# Reshaping an antibody interface against a DUF393 protein

The target is a DUF393 domain-containing protein from Gammaproteobacteria.

Target sequence: MDKKKLFYDGACPLCNAEVSQLKKHADDNLEFINVHDMCVAESQIKALLRELHYENANGDVLKGLDANVAAWQHTRWGILWEWLRWPVIKPVADSIYNAWADRRFKRLYPDR

Starting antibody Fv, with heavy (HC) and light (LC) chains each numbered sequentially: VH: EVQLVESGGGLVQPKGSLKLSCAASGFTLTLLWQNWVRQAPGKGLEWVARILNKDDDYVTYYADSVKDRFTISRDDSQSMLYLQMNNLKTEDTAMYYCVRDDSEYWGQGTSVTVSS VL: DIQMTQSPASLSASVGETVTITCRASGNVGIYVAWFQQKQGKSPQLLVYNANSLKDGVPSRFSGSGSGTQYSLKINSLQPEDFGSYYCQHIGDTPDTFGGGTKLEIK

This is the structural model for those sequences.
């Protein structure tokens, strides 16, 4: 069985702080992949750096806050994150996350 | 463990056709671009074709030497990569490898010989 | 399109020597260069990615360097298992090209 994979920005301080907590508390079924260690084309690196990516065992890819919530399901605190996927809340939470992620990407990688 | 296994090679006459397959098992990433690379006997590596991922609409690219004769395709649900080769020429004789864009894993190759 | 010009085409060296293989790109390729080793009868294997990052499990005697258009693979203290062919490649959006290769032979 393939492990689930979380692709993260190893050069982003906030992202690394979150991943550090996930690494401490997640079960053994989650693999962490630093995007900066991948041997892929520049446009693929940019796409992976713009937002979080999570690939489940079937190869389906979740992005953004969906990926974040999926990663935290590997910890005992997963229930605390499920409220973000509630139908009334999900559109607002996604909008806030996506705005933050876009501004974060432009701040960290202005020449890209 | 990741394995890429090519199949479908063989001996074929000029102007013939052949379809190569590549099965991936183990660690698989559907977000990666996938390639075919070939190596003629005693020669260097030559990129042949590339197919992008679902987010990039599975766009394809080909080397000029094979354009309009070869067609790359992929099936993410079965972790398969294909290369349809038509109107084969003797200069297409080579070992054909499937390669993911991360280049970390190469298959063992499948041999194609085009000879009359 | 980016052309990769690799030199030398062949190289003879003794066990224990240090060798350097170079690769010149026809345009700026940044860090997006990889190096491969191919032993006779085998498929290529990745050694270095992103110009200077060593793949896990590759001995530390291998190192990559370079930027812009000039790139090098250095092998310190050659071992018997290091003999074979070496290739550089630009990992780009389209199209990818390989260098012509360097055959490293035991003296």
């Amino acid at each position: 069985m393939d492990k689930k994979k979380l692709f993260y920005d190893g050069a982003c301080p906030l992202c690394n702080a979150e991943v550090s907590q996930l690494k401490k508390h997640a079960d053994d079924n989650l693999e962490f992949i630093n995007v900066h260690d991948m041997c892929v084309a520049e446009s693929q690196i940019k796409a992976l750096l713009r937002e979080l990516h999570y690939e489940n065992a079937n190869g389906d890819v979740l992005k953004g806050l969906d990926a974040n919530v999926a990663a935290w399901q590997h910890t005992r605190w997963g229930i605390l994150w499920e409220w973000l996927r509630w139908p009334v809340i999900k559109p607002v939470a996604d909008s806030i996350y996506n705005a933050w992620a876009d501004r974060r990407f432009k701040r960290l990688y202005p020449d890209r | 463990e990741v394995q890429l296994v090519e199949s479908g090679g063989g001996l074929v006459q000029p102007k013939g056709s052949l379809k190569l397959s590549c099965a991936a098992s183990g660690f698989t990433l559907t977000l990666l671009w996938q390639n075919w690379v070939r190596q003629a006997p005693g020669k260097g590596l030559e990129w042949v074709a590339r197919i992008l991922n679902k987010d990039d609409d599975y766009v394809t690219y080909y080397a000029d030497s094979v354009k309009d004769r070869f067609t790359i395709s992929r099936d993410d649900s079965q972790s398969m990569l294909y290369l349809q080769m038509n109107n084969l020429k003797t200069e297409d004789t080579a070992m054909y490898y499937c390669v993911r864009d991360d280049s970390e894993y190469w298959g063992q190759g499948t041999s194609v010989t085009v000879s009359s | 399109d980016i052309q990769m010009t690799q030199s030398p085409a062949s190289l003879s060296a003794s066990v224990g020597e240090t060798v350097t293989i170079t690769c010149r790109a026809s345009g700026n390729v940044g860090i997006y260069v990889a190096w491969f080793q191919q032993k006779q009868g085998k498929s290529p294997q990745l050694l270095v990615y992103n110009a200077n990052s060593l793949k896990d499990g590759v001995p530390s005697r291998f190192s990559g360097s370079g930027s812009g258009t000039q790139y090098s693979l250095k092998i310190n203290s050659l071992q018997p298992e290091d003999f074979g062919s070496y290739y550089c490649q630009h990992i780009g959006d389209t199209p990818d090209t390989f260098g012509g290769g360097t055959k490293l032979e035991i003296k």

All structures and changes in binding described here are computed, not measured.

## The light-chain edge and the heavy-chain loops

Design 1 makes the substitution LC Y49L, at a framework tyrosine that rests against target D37 and C39. Predicted binding is essentially unchanged, and the starting antibody remains the current lead. Leucine reaches the same residues, while HC L31 picks up target L48 and LC D93 engages target S43 more closely. An aromatic ring seems dispensable here.

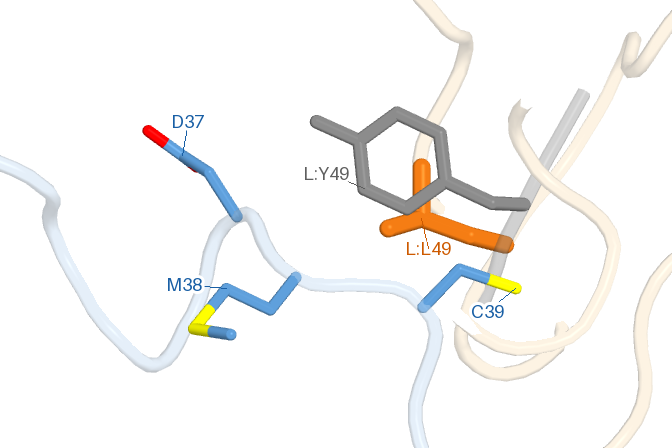
LC Y49L beside target D37, M38 and C39, with the old side chain in gray, the new one in orange and target residues in blue. Only one of the repeated predictions is pictured each time, with dashes for its possible hydrogen bonds; the text follows the consensus of the predictions, so the two can differ.

Design 2 pairs HC L29I in CDR-H1 with HC D55L in CDR-H2. The original leucine touches target K5 and F7, and the aspartate forms a salt bridge with target K63. The pair scores about level with the current lead and is not kept. HC I29 adds target I33, HC L55 trades the salt bridge for contact with target V61, and the HC L31 backbone gains a hydrogen bond to target E55. These additions may offset the lost charge pair.

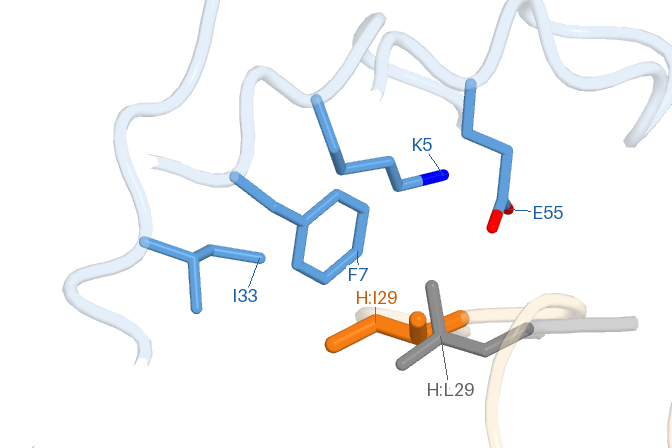
HC L29I with target K5, F7, I33 and E55.

Design 3 combines HC T28S, HC L29I and LC N50D. HC T28 only grazes target D2, K5 and E55, HC L29 lies on target K5 and F7, and LC N50 hydrogen-bonds to the backbone of target H36. The result is a large predicted loss, with no reliable bound structure. LC D50 may be at fault, since it cannot donate asparagine's hydrogen bond and brings negative charge near target D37, but it is not tested alone.

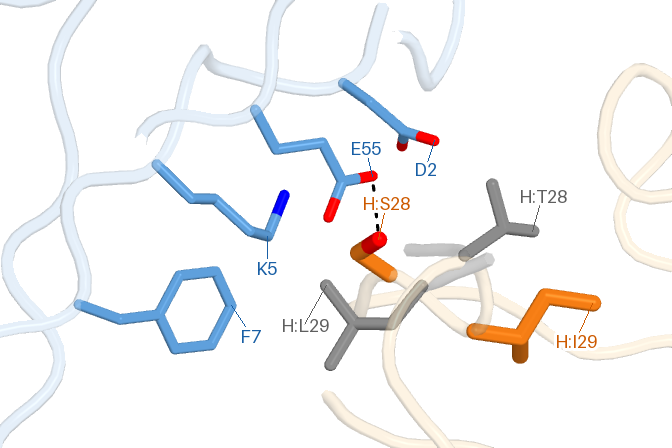
HC T28S and L29I with target D2, K5, F7 and E55.

Design 4 tries HC F27T, replacing a ring that leans on target K5 and I33. By the model, binding is about as likely as before, so the current lead stands. Threonine retains only the contact with target K5, suggesting that the ring's extra reach contributes little.

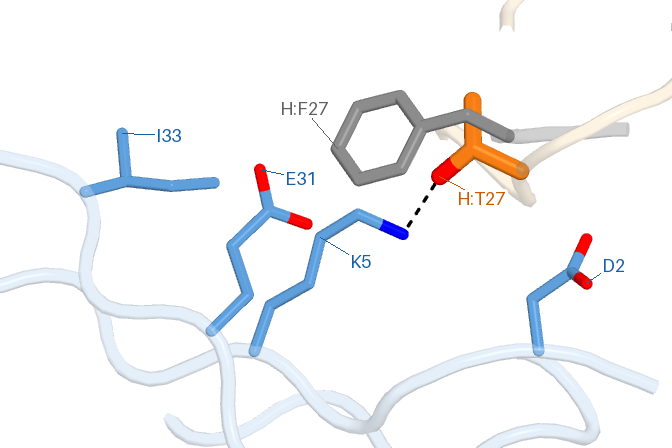
HC F27T near target D2, K5, E31 and I33.

Design 5 introduces HC L32Y and HC W33I. The leucine lightly brushes target M38, V40 and Q44, while the tryptophan covers target A41 and Q44. Predicted binding is sharply reduced, and the model cannot place the antibody with confidence. Tyrosine may crowd its site, or isoleucine may fail to replace the broad indole surface.

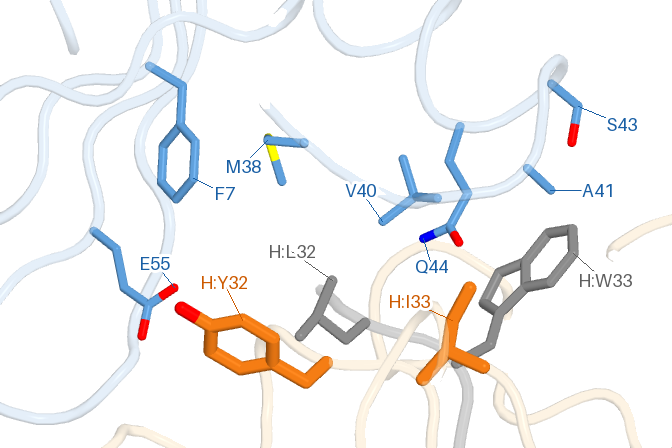
HC L32Y and W33I overlaid on the earlier pose, with target F7, M38, V40, A41, S43, Q44 and E55.

Design 6 carries HC T30S, HC W33Y and HC D102S. HC T30 sits against target G59 and hydrogen-bonds to its backbone, HC W33 meets target A41 and Q44, and HC D102 in CDR-H3 scarcely reaches target C39 and V40. This design is inferior by the score, and its pose is uncertain. Smaller side chains at HC 30 and 33 could give up useful packing, though no single substitution can be blamed.

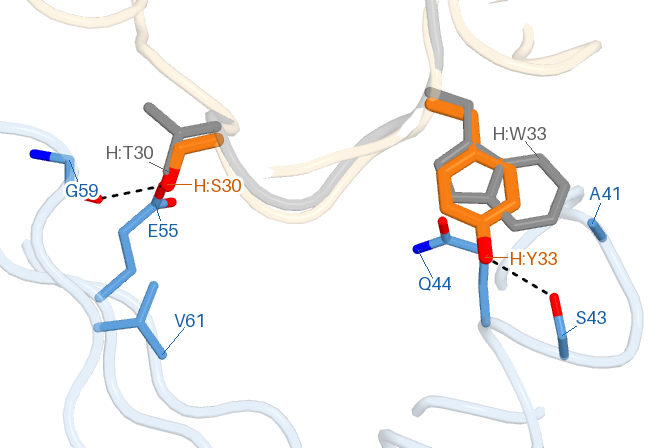
HC T30S and W33Y among target A41, S43, Q44, E55, G59 and V61.

## Along CDR-H1

Design 7 makes HC G26K, at a glycine in faint contact with target D2. Predicted binding is improved, and this becomes the current lead. The lysine itself hardly touches target D2, but neighboring HC F27 now packs against that residue and bonds to it through its backbone, and HC T30 gains contact with target E55. Replacing a flexible glycine may settle the loop, and a positive charge may suit the acidic surroundings.

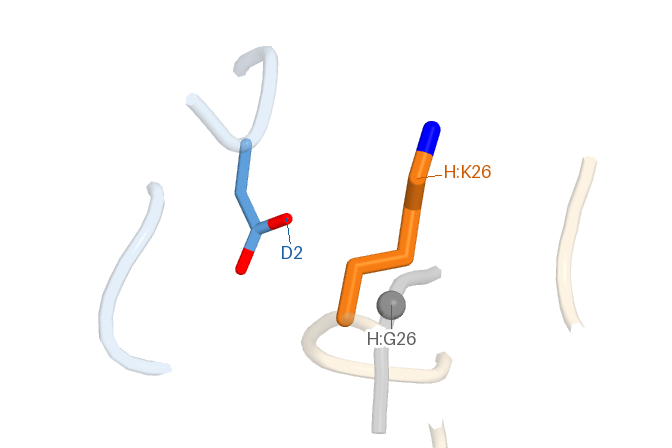
HC G26K next to target D2.

Design 8 brings together HC L31Y, HC L32F and LC Y49F. In the current lead, HC L31 nestles among target F7, L48, H53 and V61, with its backbone bonded to target Q44. HC L32 contacts target M38 and V40, and LC Y49 contacts target D37 and C39. The model finds this design far less likely to bind and gives no dependable pose. Since LC 49 tolerates leucine, crowding by the larger heavy-chain rings is the more plausible cause.

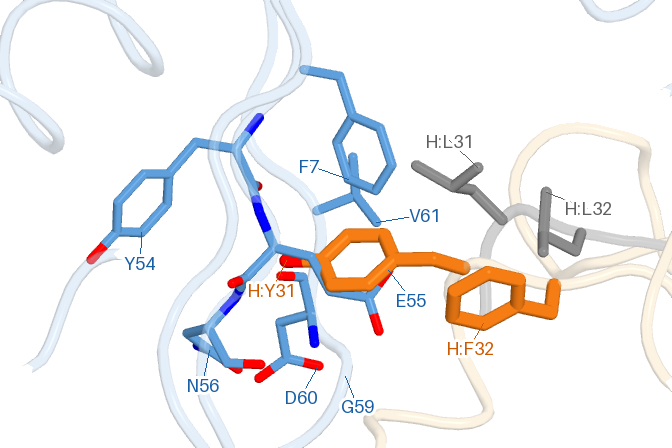
HC L31Y and L32F superimposed on the earlier pose, with target F7, Y54, E55, N56, G59, D60 and V61.

Design 9 combines HC F27L, HC L29K and LC P95T. HC F27 engages target D2, HC L29 lies against target K5, F7 and I33, and LC P95 has no consistent target contact. There is a predicted gain, and all three substitutions pass into the current lead. HC L27 keeps target D2 and adds N58. HC K29 preserves the leucine's contacts, presumably through its long hydrocarbon stem, and LC T95 stays off the target. Elsewhere, LC Y32 and I91 reach target A41, and LC N50 bonds to the backbone of target M38. A small shift in overall fit may explain the gain, which cannot be assigned to one substitution.

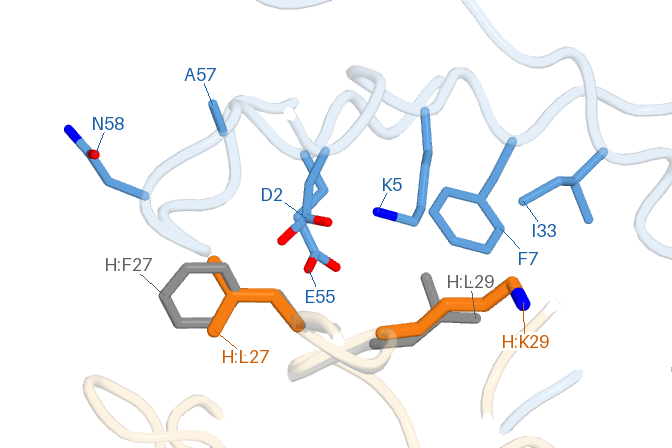
HC F27L and L29K with target D2, K5, F7, I33, E55, A57 and N58.

## The light chain against target D37 to S43

Design 10 pairs HC L27M with LC D93N. HC L27 touches target D2 and N58, while LC D93 hydrogen-bonds to the target S43 side chain and the backbone of target E42 and S43. Predicted binding is greatly reduced, leaving no trustworthy structure. Target E42 and S43 begin a helix, where exposed backbone NH groups generally favor a negative partner. Losing that charge is a reasonable explanation, although the methionine may contribute.

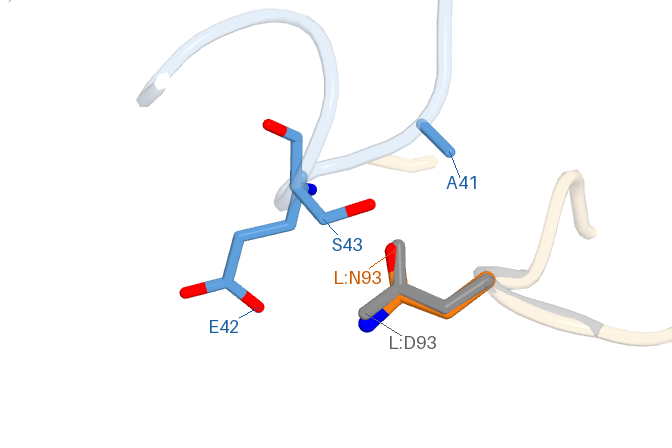
LC D93N placed on the earlier pose, beside target A41, E42 and S43.

Design 11 changes the same hydrogen-bonding aspartate alone, with LC D93W. It is far inferior by the score, and no clear binding mode emerges. Bulky, neutral tryptophan cannot accept hydrogen bonds as a carboxylate does, which supports the idea that aspartate caps this helix.

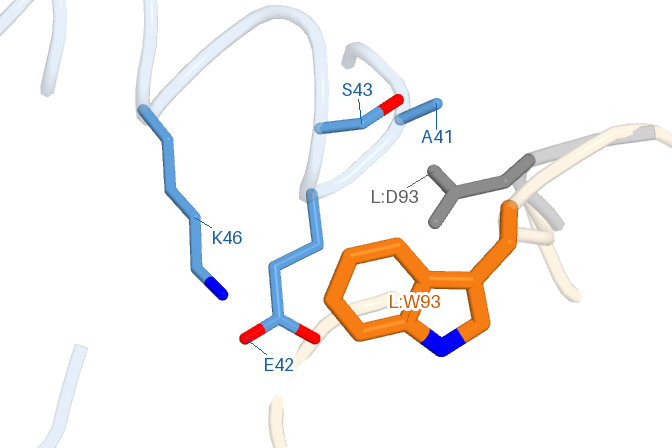
LC D93W with target A41, E42, S43 and K46.

Design 12 makes LC Y49D, at the tyrosine lying over target D37 and C39. A large predicted loss follows, and the pose is unresolved. Aspartate probably repels target D37 while removing the nonpolar surface that either tyrosine or leucine supplies.

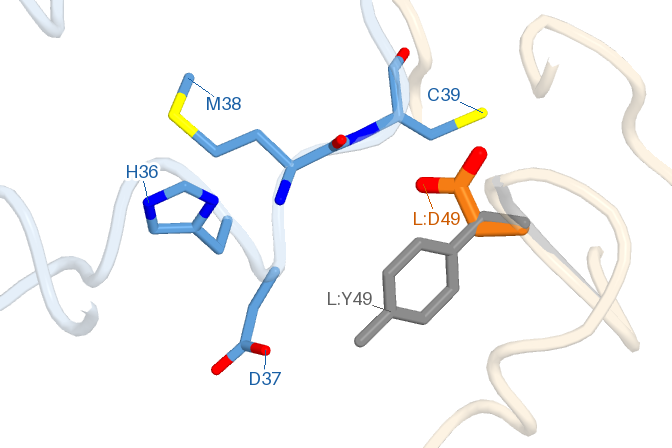
LC Y49D overlaid on the earlier pose, with target H36, D37, M38 and C39.

## CDR-H3 and the middle of CDR-H1

Design 13 combines the reversion HC K29L with HC E104V. The lysine rests on target K5, F7 and I33, and the glutamate has no regular partner on the target. Predicted binding is about the same, so neither is adopted. HC L29 holds target K5 and F7, HC V104 makes no lasting contact, and HC L27 loses its packing against target D2 and N58. In this arrangement, a charge at HC 29 appears to matter little.

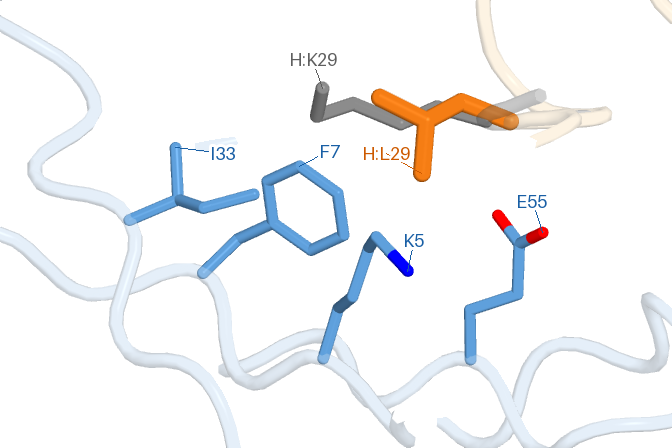
HC K29L near target K5, F7, I33 and E55.

Design 14 introduces HC D102G and HC E104A. In the current lead, the aspartate presses against target C39 and V40, while the glutamate makes no steady contact. The design is superior by the score and becomes the current lead. Both new residues merely skim target C39, with the glycine also near V40, so local contacts do not explain the gain. CDR-H1 rearranges, however: HC K26 makes a backbone hydrogen bond to target K5, HC T28 meets target F7, and HC K29 forms a salt bridge with target D2, as HC L27 releases target D2 and N58. Shedding negative charge may ease the approach to an acidic region of the target, but the two substitutions are not separated.

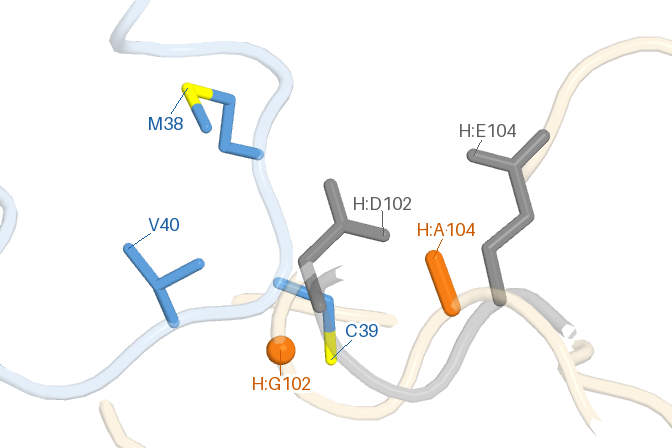
HC D102G and E104A beside target M38, C39 and V40.

Design 15 pairs HC K29L with HC T30S. Besides its salt bridge, HC K29 now lies along target A57, N58 and G59. HC T30 touches target G59 and V61 and bonds to the G59 backbone, and both HC residues make backbone bonds to target E55. Predicted binding is reduced, and the current lead is retained. HC L29 only brushes target E55, and HC S30 bonds to target E55 and G59 but loses V61. The contacts of HC K26 with target K5, HC T28 with target F7 and HC L31 with target E55 also disappear, though HC L27 regains its bond to target D2. The lysine may matter more in the rearranged loop than it does in design 13, or the threonine's methyl group may be missed.

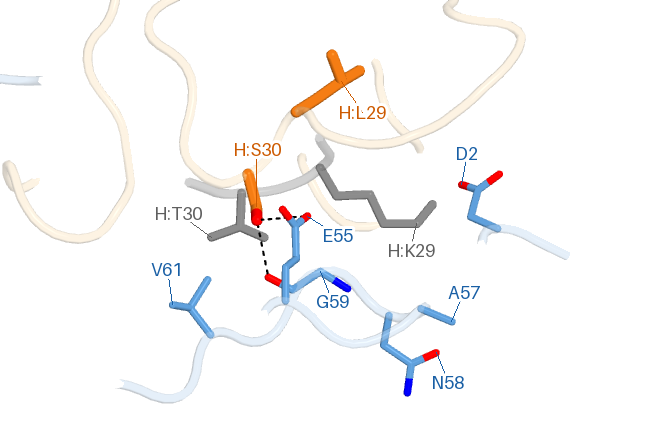
HC K29L and T30S with target D2, E55, A57, N58, G59 and V61.

## The interface as a whole

Design 14 is the best overall, carrying HC G26K, F27L, L29K, D102G and E104A, plus LC P95T. Its predicted binding is greatly improved over the start, and its interface is modelled with confidence.

Final sequence: VH: EVQLVESGGGLVQPKGSLKLSCAASKLTKTLLWQNWVRQAPGKGLEWVARILNKDDDYVTYYADSVKDRFTISRDDSQSMLYLQMNNLKTEDTAMYYCVRDGSAYWGQGTSVTVSS VL: DIQMTQSPASLSASVGETVTITCRASGNVGIYVAWFQQKQGKSPQLLVYNANSLKDGVPSRFSGSGSGTQYSLKINSLQPEDFGSYYCQHIGDTTDTFGGGTKLEIK

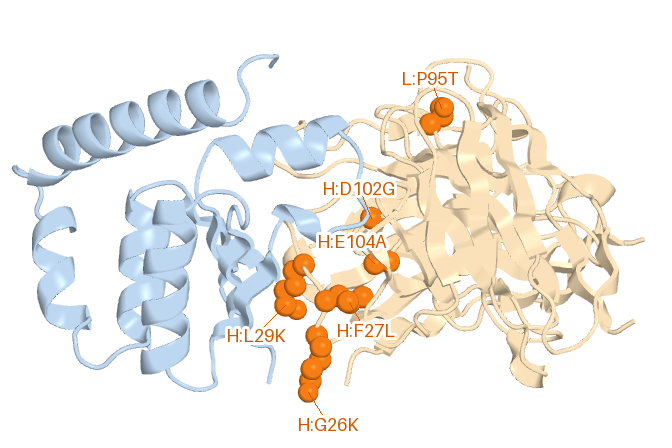
The final complex, with the target in pale blue, the antibody in pale orange and side chains that differ from the start as orange spheres.

The predictions favor a binder that lays CDR-H1 across the target's strands and adjoining loops. Leucine at HC 31 fits among target F7, L48, H53 and V61, flanked by threonine at HC 30, leucine at HC 32 and tryptophan at HC 33. Designs that alter these all fare worse, though always with several substitutions at once. Lysine is favored at HC 26 and, in the final arrangement, appears to suit HC 29 opposite target D2. HC 27 is more permissive, and the salt bridge from HC D55 looks replaceable.

Along target H36 to S43, the model favors aspartate at LC 93 for the start of the helix, tyrosine or leucine at LC 49, probably asparagine at LC 50, and small neutral residues at HC 102 and 104 together. The predictions argue against adding acidic side chains near target D37, putting aromatic rings at HC 31 and 32, shrinking HC W33, or giving up the carboxylate of LC D93.